The target is a MoaD/ThiS family protein from Bacillaceae.

Target sequence: MSVQITFSGSLVNQSTPEVWNVLEEEFESVILLLKKEKPSLYKKIIDSNGNFRSFVGVYLNGTQLEGHFKDIKLRQNDEVLFIGSVAGG

Starting antibody Fv, numbered sequentially along each chain: VH: EVQLVESGGGLVQPGGSLRLSCAASGYPFEYFYMHWVRQAPGKGLEWVGMIQPRNGDTRFNPNFKDRFTISADTSKNTAYLQMNSLRAEDTAVYYCATSFSSPSYLNYWGQGTLVTVSS VL: DIQMTQSPSSLSASVGDRVTITCKSSQSITDSKDGSNYLAWYQQKPGKAPKLLIYWADRLQSGVPSRFSGSGSGTDFTLTISSLQPEDFATYYCQQFRTLPLTFGQGTKVEIK

Co-folded model of the target and the binder:
């Protein structure tokens, strides 16, 4: 089993979310993978200073991350959600 | 801060019906599962069932499948437990709780609402 | 259904004691491929809702004090409180999440003497 990454439909301009399963051990490595594989999506999530954009929600195992991802380690079965625009609660 | 607030509990006669509500805030409601868990007075925890609010899919503990239904309204960030044909043994505090996946552990819990089934 | 059995049913301990609670499942709740343990622990204080302490058997939920730890695999799991504090007076429940229905242990009541 791996780390599951979900991007909300609004972030990927689709009616359904996009889901990745990756073997990364650090959250920063997920961000680097995103930059490499989906540069347009990366720019929607990460600002020019390398921080999460303020209108993007990022959740790790149901807990919201507050823009500090440099030292976050990932484990087997971790689940990450990127959601754009806080539509609803 | 995640908040879950149950309401709708109260006294009901055997054979009656009751609808509980769980109002959620502070997280993306449609991307988490919502569960109902009950606790009879002085007893342990019993899982009732769950819903995925985004698509309406439900799963139930077989003990409840013909009497209870679960629904959600994503426009109100609210889940519901409809209880029918109530019996004395259904007397319990009913909690709503969230998980990020299914089956899973339950990240956040509401305060509970008491249902008493008594003549 | 997977049955969960806790022991002891209750215990009394002094502030500062190390407390150990065990939980046994009726069948393995460890993934045969990757060794993941489908077990969670909850704390419930009188008149309050349960609170998640530990998930995946040994991972601390955000905001939970580091004196709480979990271990185990297969069918046998342990919750440890390394130095019991007055606020740890509560009932503790284990829960398996390998299969539906989700099932809980019967609880362990911890009283502080």
């Amino acid at each position: 089993m791996s780390v599951q990454i979900t991007f909300s439909g609004s972030l990927v301009n689709q009616s359904t979310p996009e889901v990745w399963n990756v073997l990364e051990e650090e959250f920063e490595s997920v961000i680097l993978l995103l930059k490499k594989e989906k540069p347009s999506l990366y720019k929607k999530i990460i600002d020019s200073n390398g921080n999460f954009r303020s209108f993007v929600g990022v959740y790790l195992n149901g807990t919201q991350l507050e823009g500090h991802f440099k030292d976050i380690k990932l484990r087997q079965n971790d689940e990450v959600l990127f959601i754009g625009s806080v539509a609803g609660g | 801060e995640v908040q879950l607030v149950e309401s709708g509990g109260g006294l009901v006669q055997p054979g009656g019906s009751l609808r509980l509500s769980c109002a959620a805030s502070g997280y993306p409601f449609e991307y988490f599962y919502m569960h109902w868990v009950r606790q009879a007075p002085g007893k342990g925890l019993e899982w009732v069932g769950m819903i995925q609010p985004r698509n309406g899919d439900t799963r139930f503990n077989p003990n409840f499948k013909d009497r209870f239904t679960i629904s959600a309204d994503t426009s109100k960030n609210t889940a519901y437990l409809q209880m029918n044909s109530l019996r004395a043994e259904d007397t319990a505090v009913y909690y709503c709780a969230t998980s990020f996946s299914s089956p899973s552990y339950l990240n956040y819990w509401g305060q509970g609402t008491l249902v008493t089934v008594s003549s | 259904d997977i049955q969960m059995t806790q022991s002891p049913s209750s215990l009394s301990a002094s502030v500062g004691d190390r407390v150990t609670i065990t939980c046994k499942s009726s069948q393995s709740i460890t993934d045969s491929k990757d060794g993941s343990n489908y077990l969670a622990w909850y704390q419930q204080k009188p008149g309050k809702a349960p609170k998640l302490l530990i998930y995946w058997a040994d991972r601390l939920q955000s905001g939970v004090p580091s004196r709480f730890s979990g271990s185990g695999s297969g069918t046998d799991f342990t919750l440890t409180i390394s130095s019991l504090q007055p606020e740890d007076f509560a009932t503790y429940y284990c829960q398996q999440f390998r299969t539906l229905p989700l099932t809980f242990g019967q609880g362990t009541k911890v009283e502080i003497k």

All structures here are computed, and so is every verdict on whether an edit strengthens, weakens or preserves binding; nothing is measured.

What does light-chain R59Q do to the interaction with the target?

Prediction: It loosens it greatly, and the mutant has no reliably modelled pose. In CDR-L2, R59 lies against target R75, hydrogen-bonds to the Q76 backbone and forms a salt bridge with D78. Glutamine is shorter and neutral, so losing that bridge probably outweighs any relief from the like charge of R75.

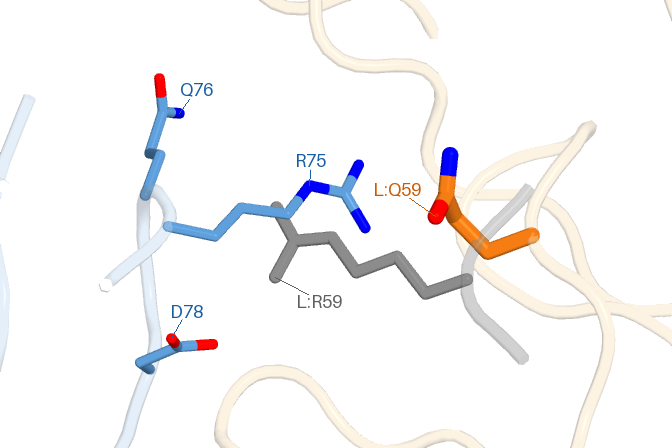
Light-chain R59Q near target R75, Q76 and D78, with the old side chain gray, the new one orange and target residues blue. Each close-up shows one of several predicted models, with close polar atoms joined by dashes; the text counts only contacts that most of the models share.

What verdict would you give heavy-chain F32W with light-chain D34E?

Prediction: Unfavourable; binding goes down. In CDR-H1, W32 keeps the contact with target G62 and adds Y59, while E34 in CDR-L1 still reaches target M1 and Q76. However, heavy-chain F100 loses target L81, and heavy-chain N107 loses its hydrogen bond to the target N61 backbone. Either larger side chain might disturb the fit.

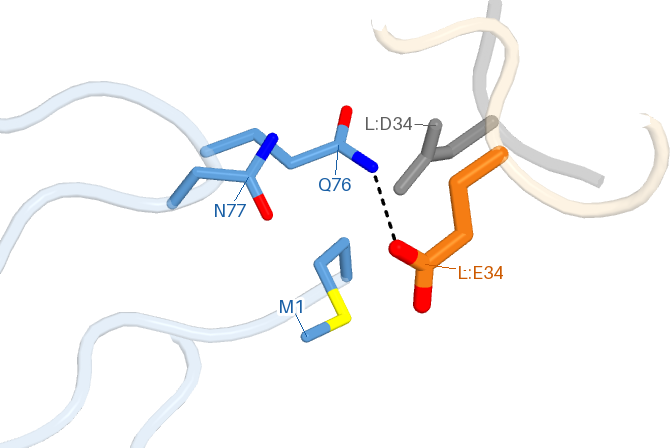
Light-chain D34E near target M1, Q76 and N77.

Are heavy-chain S101Y, S102T and N107L together favourable or unfavourable for binding?

Prediction: Favourable, and this mutant becomes the baseline. Within CDR-H3, S101 hydrogen-bonds to target E79, whereas Y101 packs there and against Q4, and hydrogen-bonds to Q4 and T6. L107 trades the bond to the target N61 backbone for contact with G62, and position 102 makes no lasting contact before or after. Wider coverage of the target's strands may help, but no edit can be credited alone.

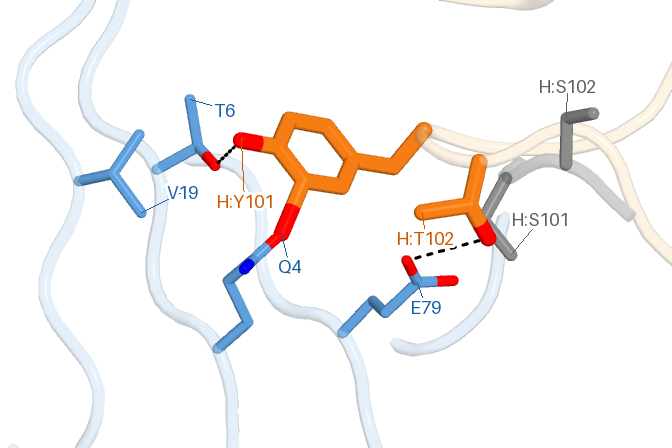
Heavy-chain S101Y and S102T near target Q4, T6, V19 and E79.

How does light-chain R59W affect the interaction?

Prediction: It becomes much looser, with no dependable pose. Tryptophan offers a broad surface but cannot replace the salt bridge to target D78. Taken with glutamine, this suggests that the site needs arginine's charge and flexible reach.

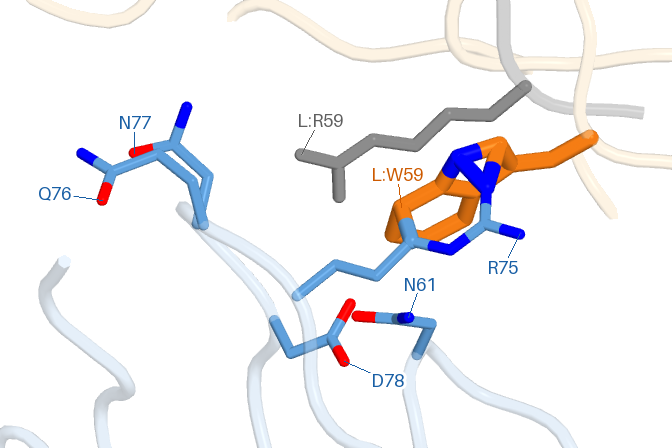
Light-chain R59W near target R75, Q76, N77 and D78.

What is your verdict on light-chain D34N?

Prediction: Neutral; binding is about flat, and the baseline keeps D34. Aspartate hydrogen-bonds to target Q76, while the similarly sized asparagine simply rests against it. Neither the charge nor that bond appears essential.

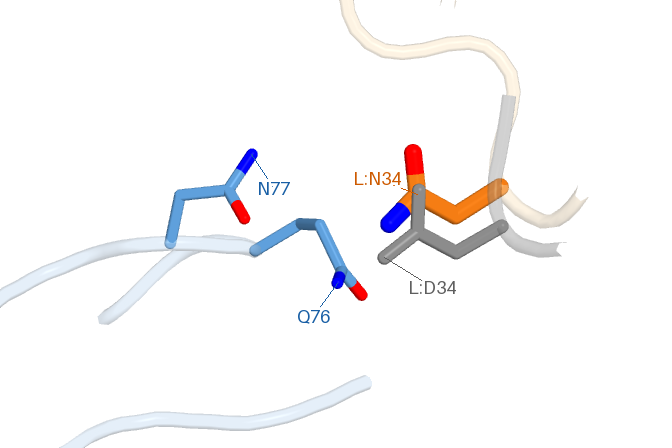
Light-chain D34N near target Q76 and N77.

Is heavy-chain T102V favourable or unfavourable?

Prediction: Unfavourable. T102 has no persistent target contact in this baseline, V102 only grazes target E79, and light-chain D34 gains packing against target Q76. These contacts do not explain the decline, though replacing a hydroxyl with a methyl may be costly beside a carboxylate.

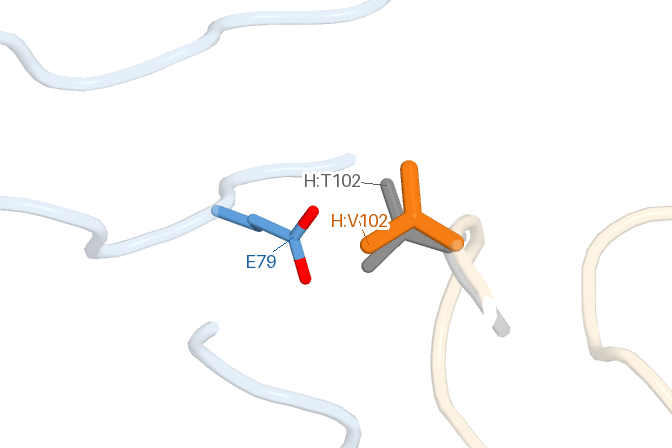
Heavy-chain T102V near target E79.

What do heavy-chain Q52F and R54L do to the interaction?

Prediction: They tighten it, and both enter the baseline. In CDR-H2, position 52 stays without stable target contact, and L54 packs against target P17 as arginine did. Leucine's nonpolar side chain plausibly suits a proline ring, though the edits are not separated. The heavy-chain CDR-H3 contacts also shift: Y101 exchanges target E79 for V19, T102 gains a backbone hydrogen bond to E79, and L107 leaves target G62.

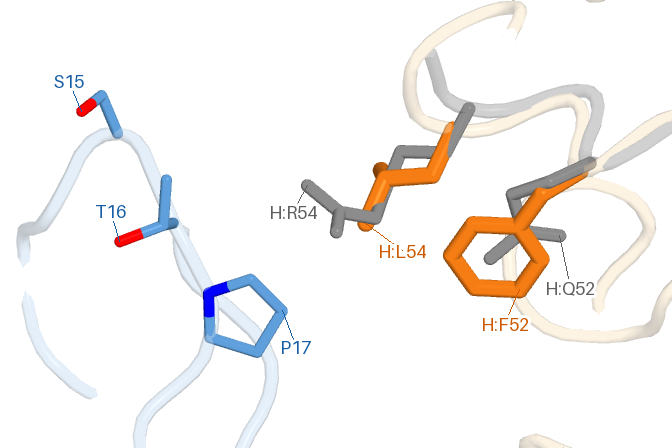
Heavy-chain R54L and Q52F near target S15, T16 and P17.

What verdict would you give heavy-chain Y101D?

Prediction: Strongly unfavourable; binding drops sharply. Tyrosine's packing against target Q4, T6 and V19 gives way to a negative charge beside target E79. Heavy-chain L107 regains target G62, but heavy-chain F100 loses Y59, N61 and G62, suggesting that repulsion unsettles the loop.

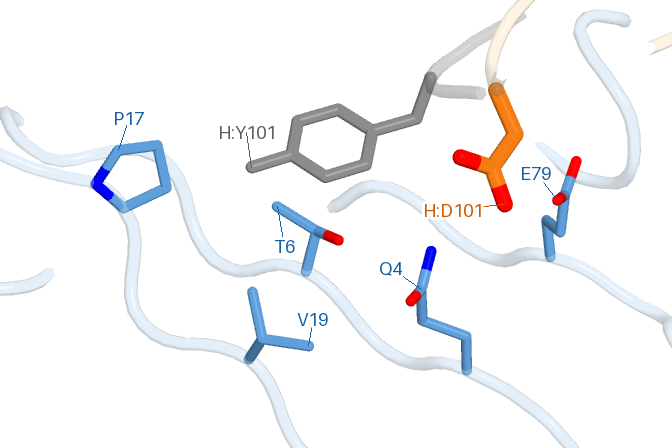
Heavy-chain Y101D near target Q4, T6, V19 and E79.

Are heavy-chain Y31S and F32L, with light-chain W56V, favourable or unfavourable?

Prediction: Very unfavourable, leaving no trustworthy pose. Y31 covers target S8, P17, L81 and I83 and hydrogen-bonds to the G9 backbone; F32 meets target G62, and W56 in CDR-L2 meets target N77. Shrinking these aromatics probably removes too much contact surface, although their shares cannot be separated here.

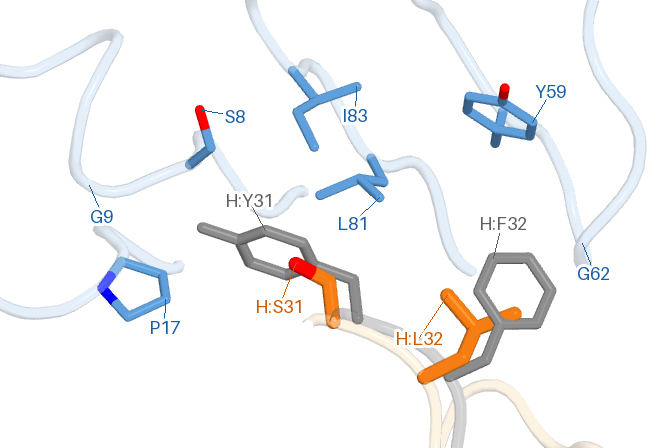
Heavy-chain Y31S and F32L, laid onto the baseline's pose, near target S8, P17, G62, L81 and I83.

What does heavy-chain Y31G alone do to the interaction?

Prediction: It loosens it severely, again without a reliable pose. Glycine has no ring to cover target P17, L81 and I83 and no hydroxyl for the G9 backbone, and it may also make CDR-H1 more flexible. This isolates Y31 as a likely anchor.

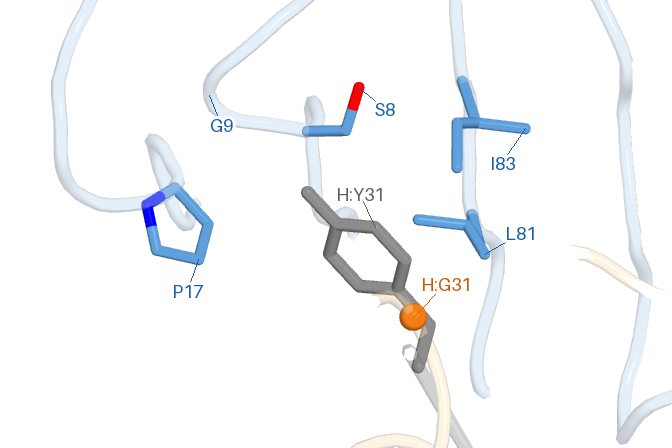
Heavy-chain Y31G near target S8, G9, P17, L81 and I83.

How would you judge heavy-chain P28L with light-chain D34Y?

Prediction: Highly unfavourable; binding falls a long way. L28 in CDR-H1 retains proline's contacts with target Y59 and I83, while Y34 touches target Q76 without aspartate's hydrogen bond. Elsewhere, heavy-chain Y31 loses target G9 and P17, and heavy-chain Y101 loses target V19. Proline's rigidity may position Y31, but the bulk of Y34 could also be responsible.

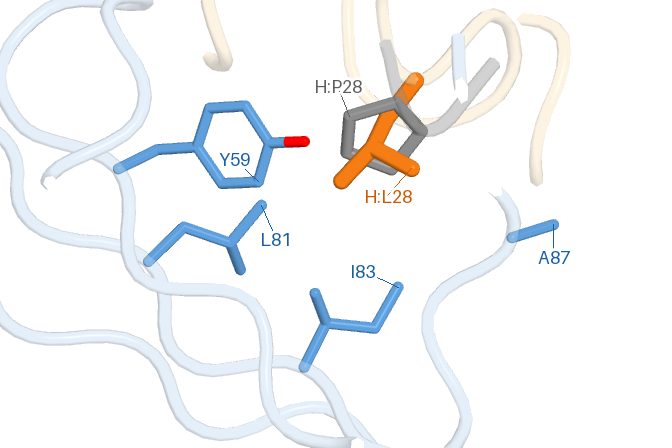
Heavy-chain P28L near target Y59, L81, I83 and A87.

Are heavy-chain F100N and Y101N favourable or unfavourable?

Prediction: Unfavourable. F100 spans target Y59, N61, G62, E79 and L81; N100 gives up Y59 and L81 while hydrogen-bonding to the G62 backbone. N101 replaces tyrosine's packing with hydrogen bonds to target Q4 and T6, and its backbone takes over from heavy-chain T102 in bonding to E79. The new polar contacts apparently do not repay the lost aromatic packing.

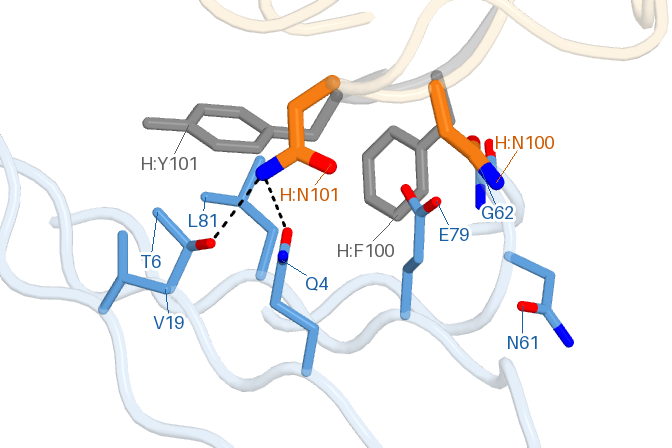
Heavy-chain F100N and Y101N near target Q4, T6, N61, G62, E79 and L81.

What does heavy-chain Y101T do to the interaction?

Prediction: It tightens it, and T101 joins the baseline. Tyrosine's packing against target Q4, T6 and V19 is replaced by hydrogen bonds to Q4 and E79, with the threonine backbone also engaging E79. Heavy-chain F100 adds target V80, and heavy-chain T102 now meets E79 with its side chain too. A compact, branched hydroxyl residue seems to seat the loop more closely.

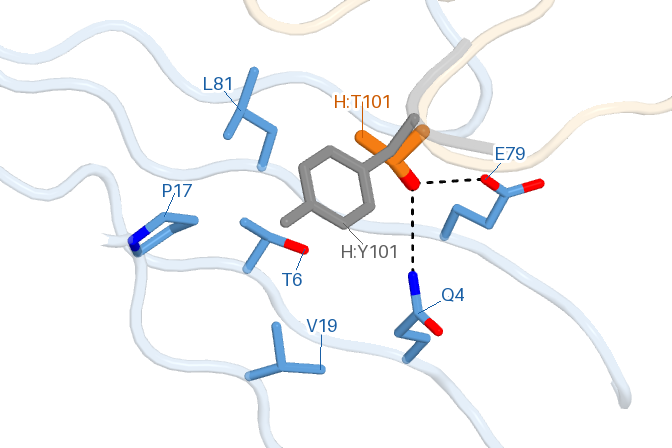
Heavy-chain Y101T near target Q4, T6, V19 and E79.

What verdict would you give heavy-chain Y31F, F100M and T101A?

Prediction: Markedly unfavourable; binding goes far down. F31 keeps target S8, L81 and I83 but loses T6, P17 and the hydrogen bond to G9. M100 no longer reaches target Y59, V80 or L81, and A101 merely brushes E79, which heavy-chain T102 also releases. Heavy-chain L107 recovers target G62, evidently little compensation for the combined loss of hydroxyls and ring packing.

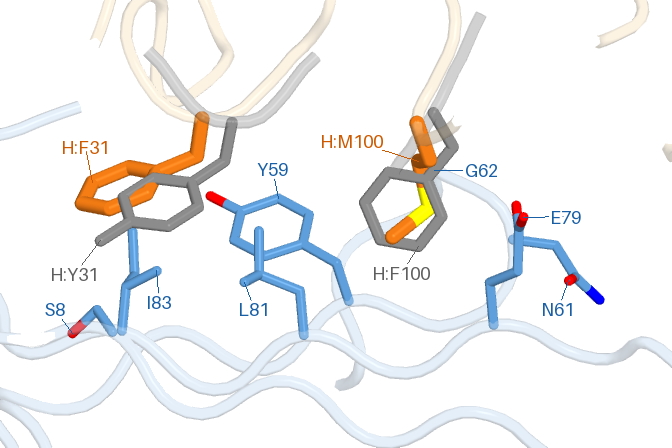
Heavy-chain F100M and Y31F near target S8, Y59, N61, E79, L81 and I83.

Are heavy-chain P28Y, T101F and T102P favourable or unfavourable?

Prediction: Strongly unfavourable, and no convincing pose emerges. Tyrosine puts a large ring where P28 fits against target Y59 and I83. F101 and P102 lack the hydroxyls that serve target Q4 and E79, and proline has no backbone NH to donate. Any of these could contribute.

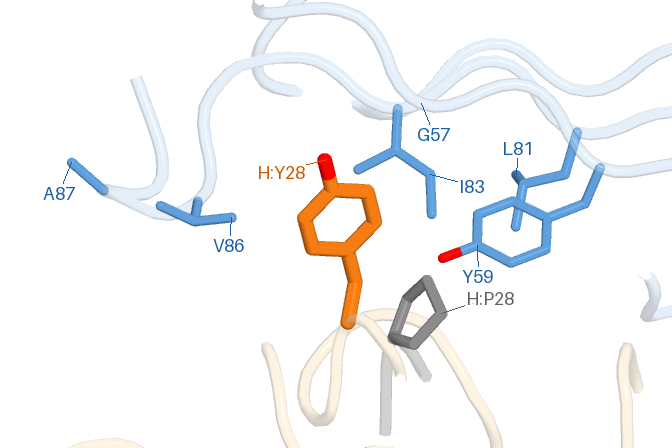
Heavy-chain P28Y near target Y59, L81, I83 and A87.

What does heavy-chain T102E do to the interaction?

Prediction: It loosens it drastically. T102 packs against target E79 and hydrogen-bonds to it through backbone and side chain, whereas E102 holds no lasting contact. Heavy-chain T101 loses its bond to target Q4 and its backbone bond to E79, and heavy-chain F100 loses target V80. As with aspartate at 101, repulsion from E79 is the likely cause.

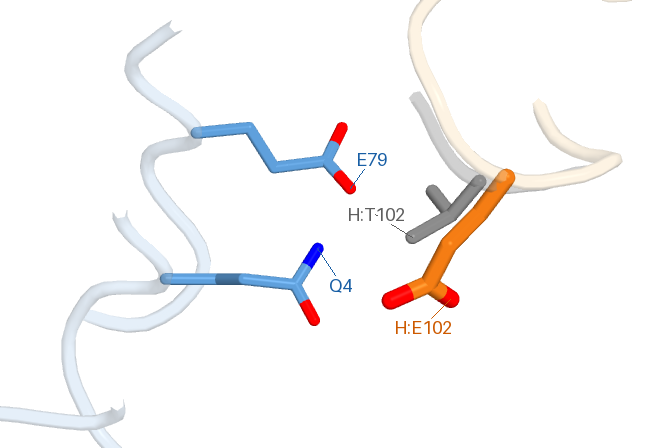
Heavy-chain T102E near target Q4 and E79.

What is your verdict on heavy-chain F100Y with light-chain Y55V?

Prediction: Very unfavourable; binding declines steeply. Y100 gains a hydrogen bond to the target L81 backbone but loses Y59 and V80, while the framework edit removes a faint contact with target N61. Heavy-chain L107 regains target G62, but heavy-chain T101 and T102 lose their backbone bonds to E79. The added hydroxyl may displace the loop, or Y55 may support it.

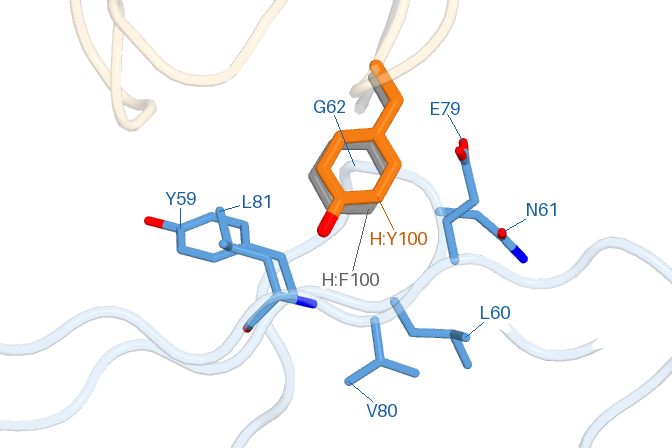
Heavy-chain F100Y near target Y59, N61, G62, E79, V80 and L81.

Are heavy-chain T102W and Y108F favourable or unfavourable?

Prediction: Unfavourable, by a wide margin. W102 still packs against and hydrogen-bonds to target E79, but its backbone bond is gone. Heavy-chain T101 also loses its backbone bond to E79 and its bond to target Q4, and heavy-chain F100 loses target V80. F108, lacking the hydroxyl that bonds to the target G62 backbone, scarcely meets that residue. Crowding, the missing hydroxyl or both may unseat CDR-H3.

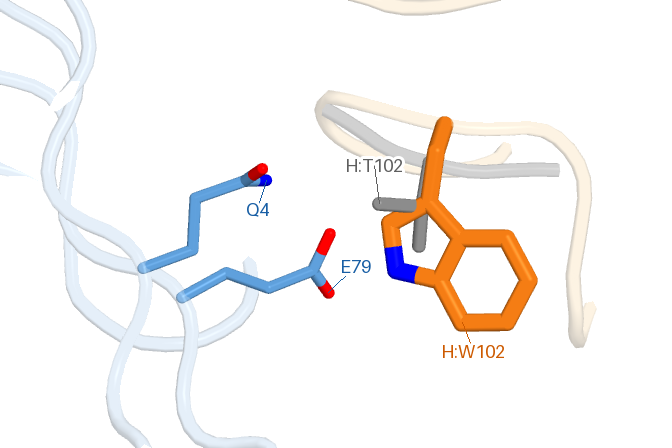
Heavy-chain T102W near target Q4 and E79.

The best design overall carries heavy-chain Q52F, R54L, S101T, S102T and N107L with the light chain unchanged. It has a confidently modelled interface and is predicted to bind far better than the start.

Final sequence: VH: EVQLVESGGGLVQPGGSLRLSCAASGYPFEYFYMHWVRQAPGKGLEWVGMIFPLNGDTRFNPNFKDRFTISADTSKNTAYLQMNSLRAEDTAVYYCATSFTTPSYLLYWGQGTLVTVSS VL: DIQMTQSPSSLSASVGDRVTITCKSSQSITDSKDGSNYLAWYQQKPGKAPKLLIYWADRLQSGVPSRFSGSGSGTDFTLTISSLQPEDFATYYCQQFRTLPLTFGQGTKVEIK

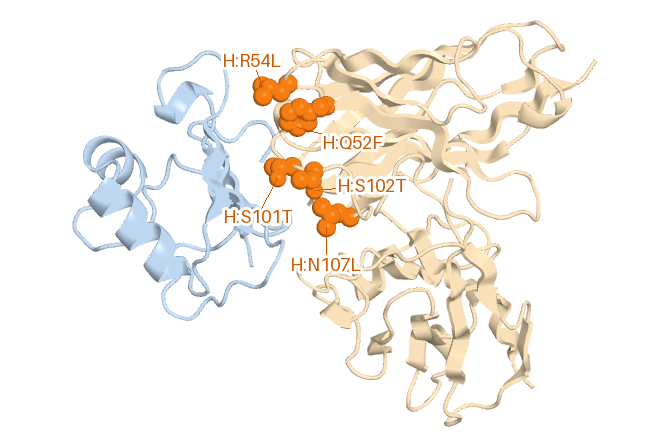
The final complex, with the target pale blue, the binder pale orange and side chains that differ from the start as orange spheres.

What does this target want from a binder? The predictions favor aromatic cover for the surface around target Y59, L81 and I83, supplied by heavy-chain Y31 and F100, with heavy-chain P28 alongside. Beside target Q4 and E79, they favor small, neutral hydrogen-bonding residues, best supplied by threonines at heavy-chain 101 and 102. They also favor light-chain R59 opposite target D78, while light-chain 34 tolerates aspartate or asparagine.

With support only from combined edits, they favor keeping heavy-chain F32 and Y108 at target G62, light-chain W56 at target N77, and nonpolar residues at heavy-chain 52, 54 and 107. They argue against acidic residues beside target E79, stripping the ring from heavy-chain 31, removing the charge at light-chain 59, and gaining a local contact at the expense of the neighbouring ones.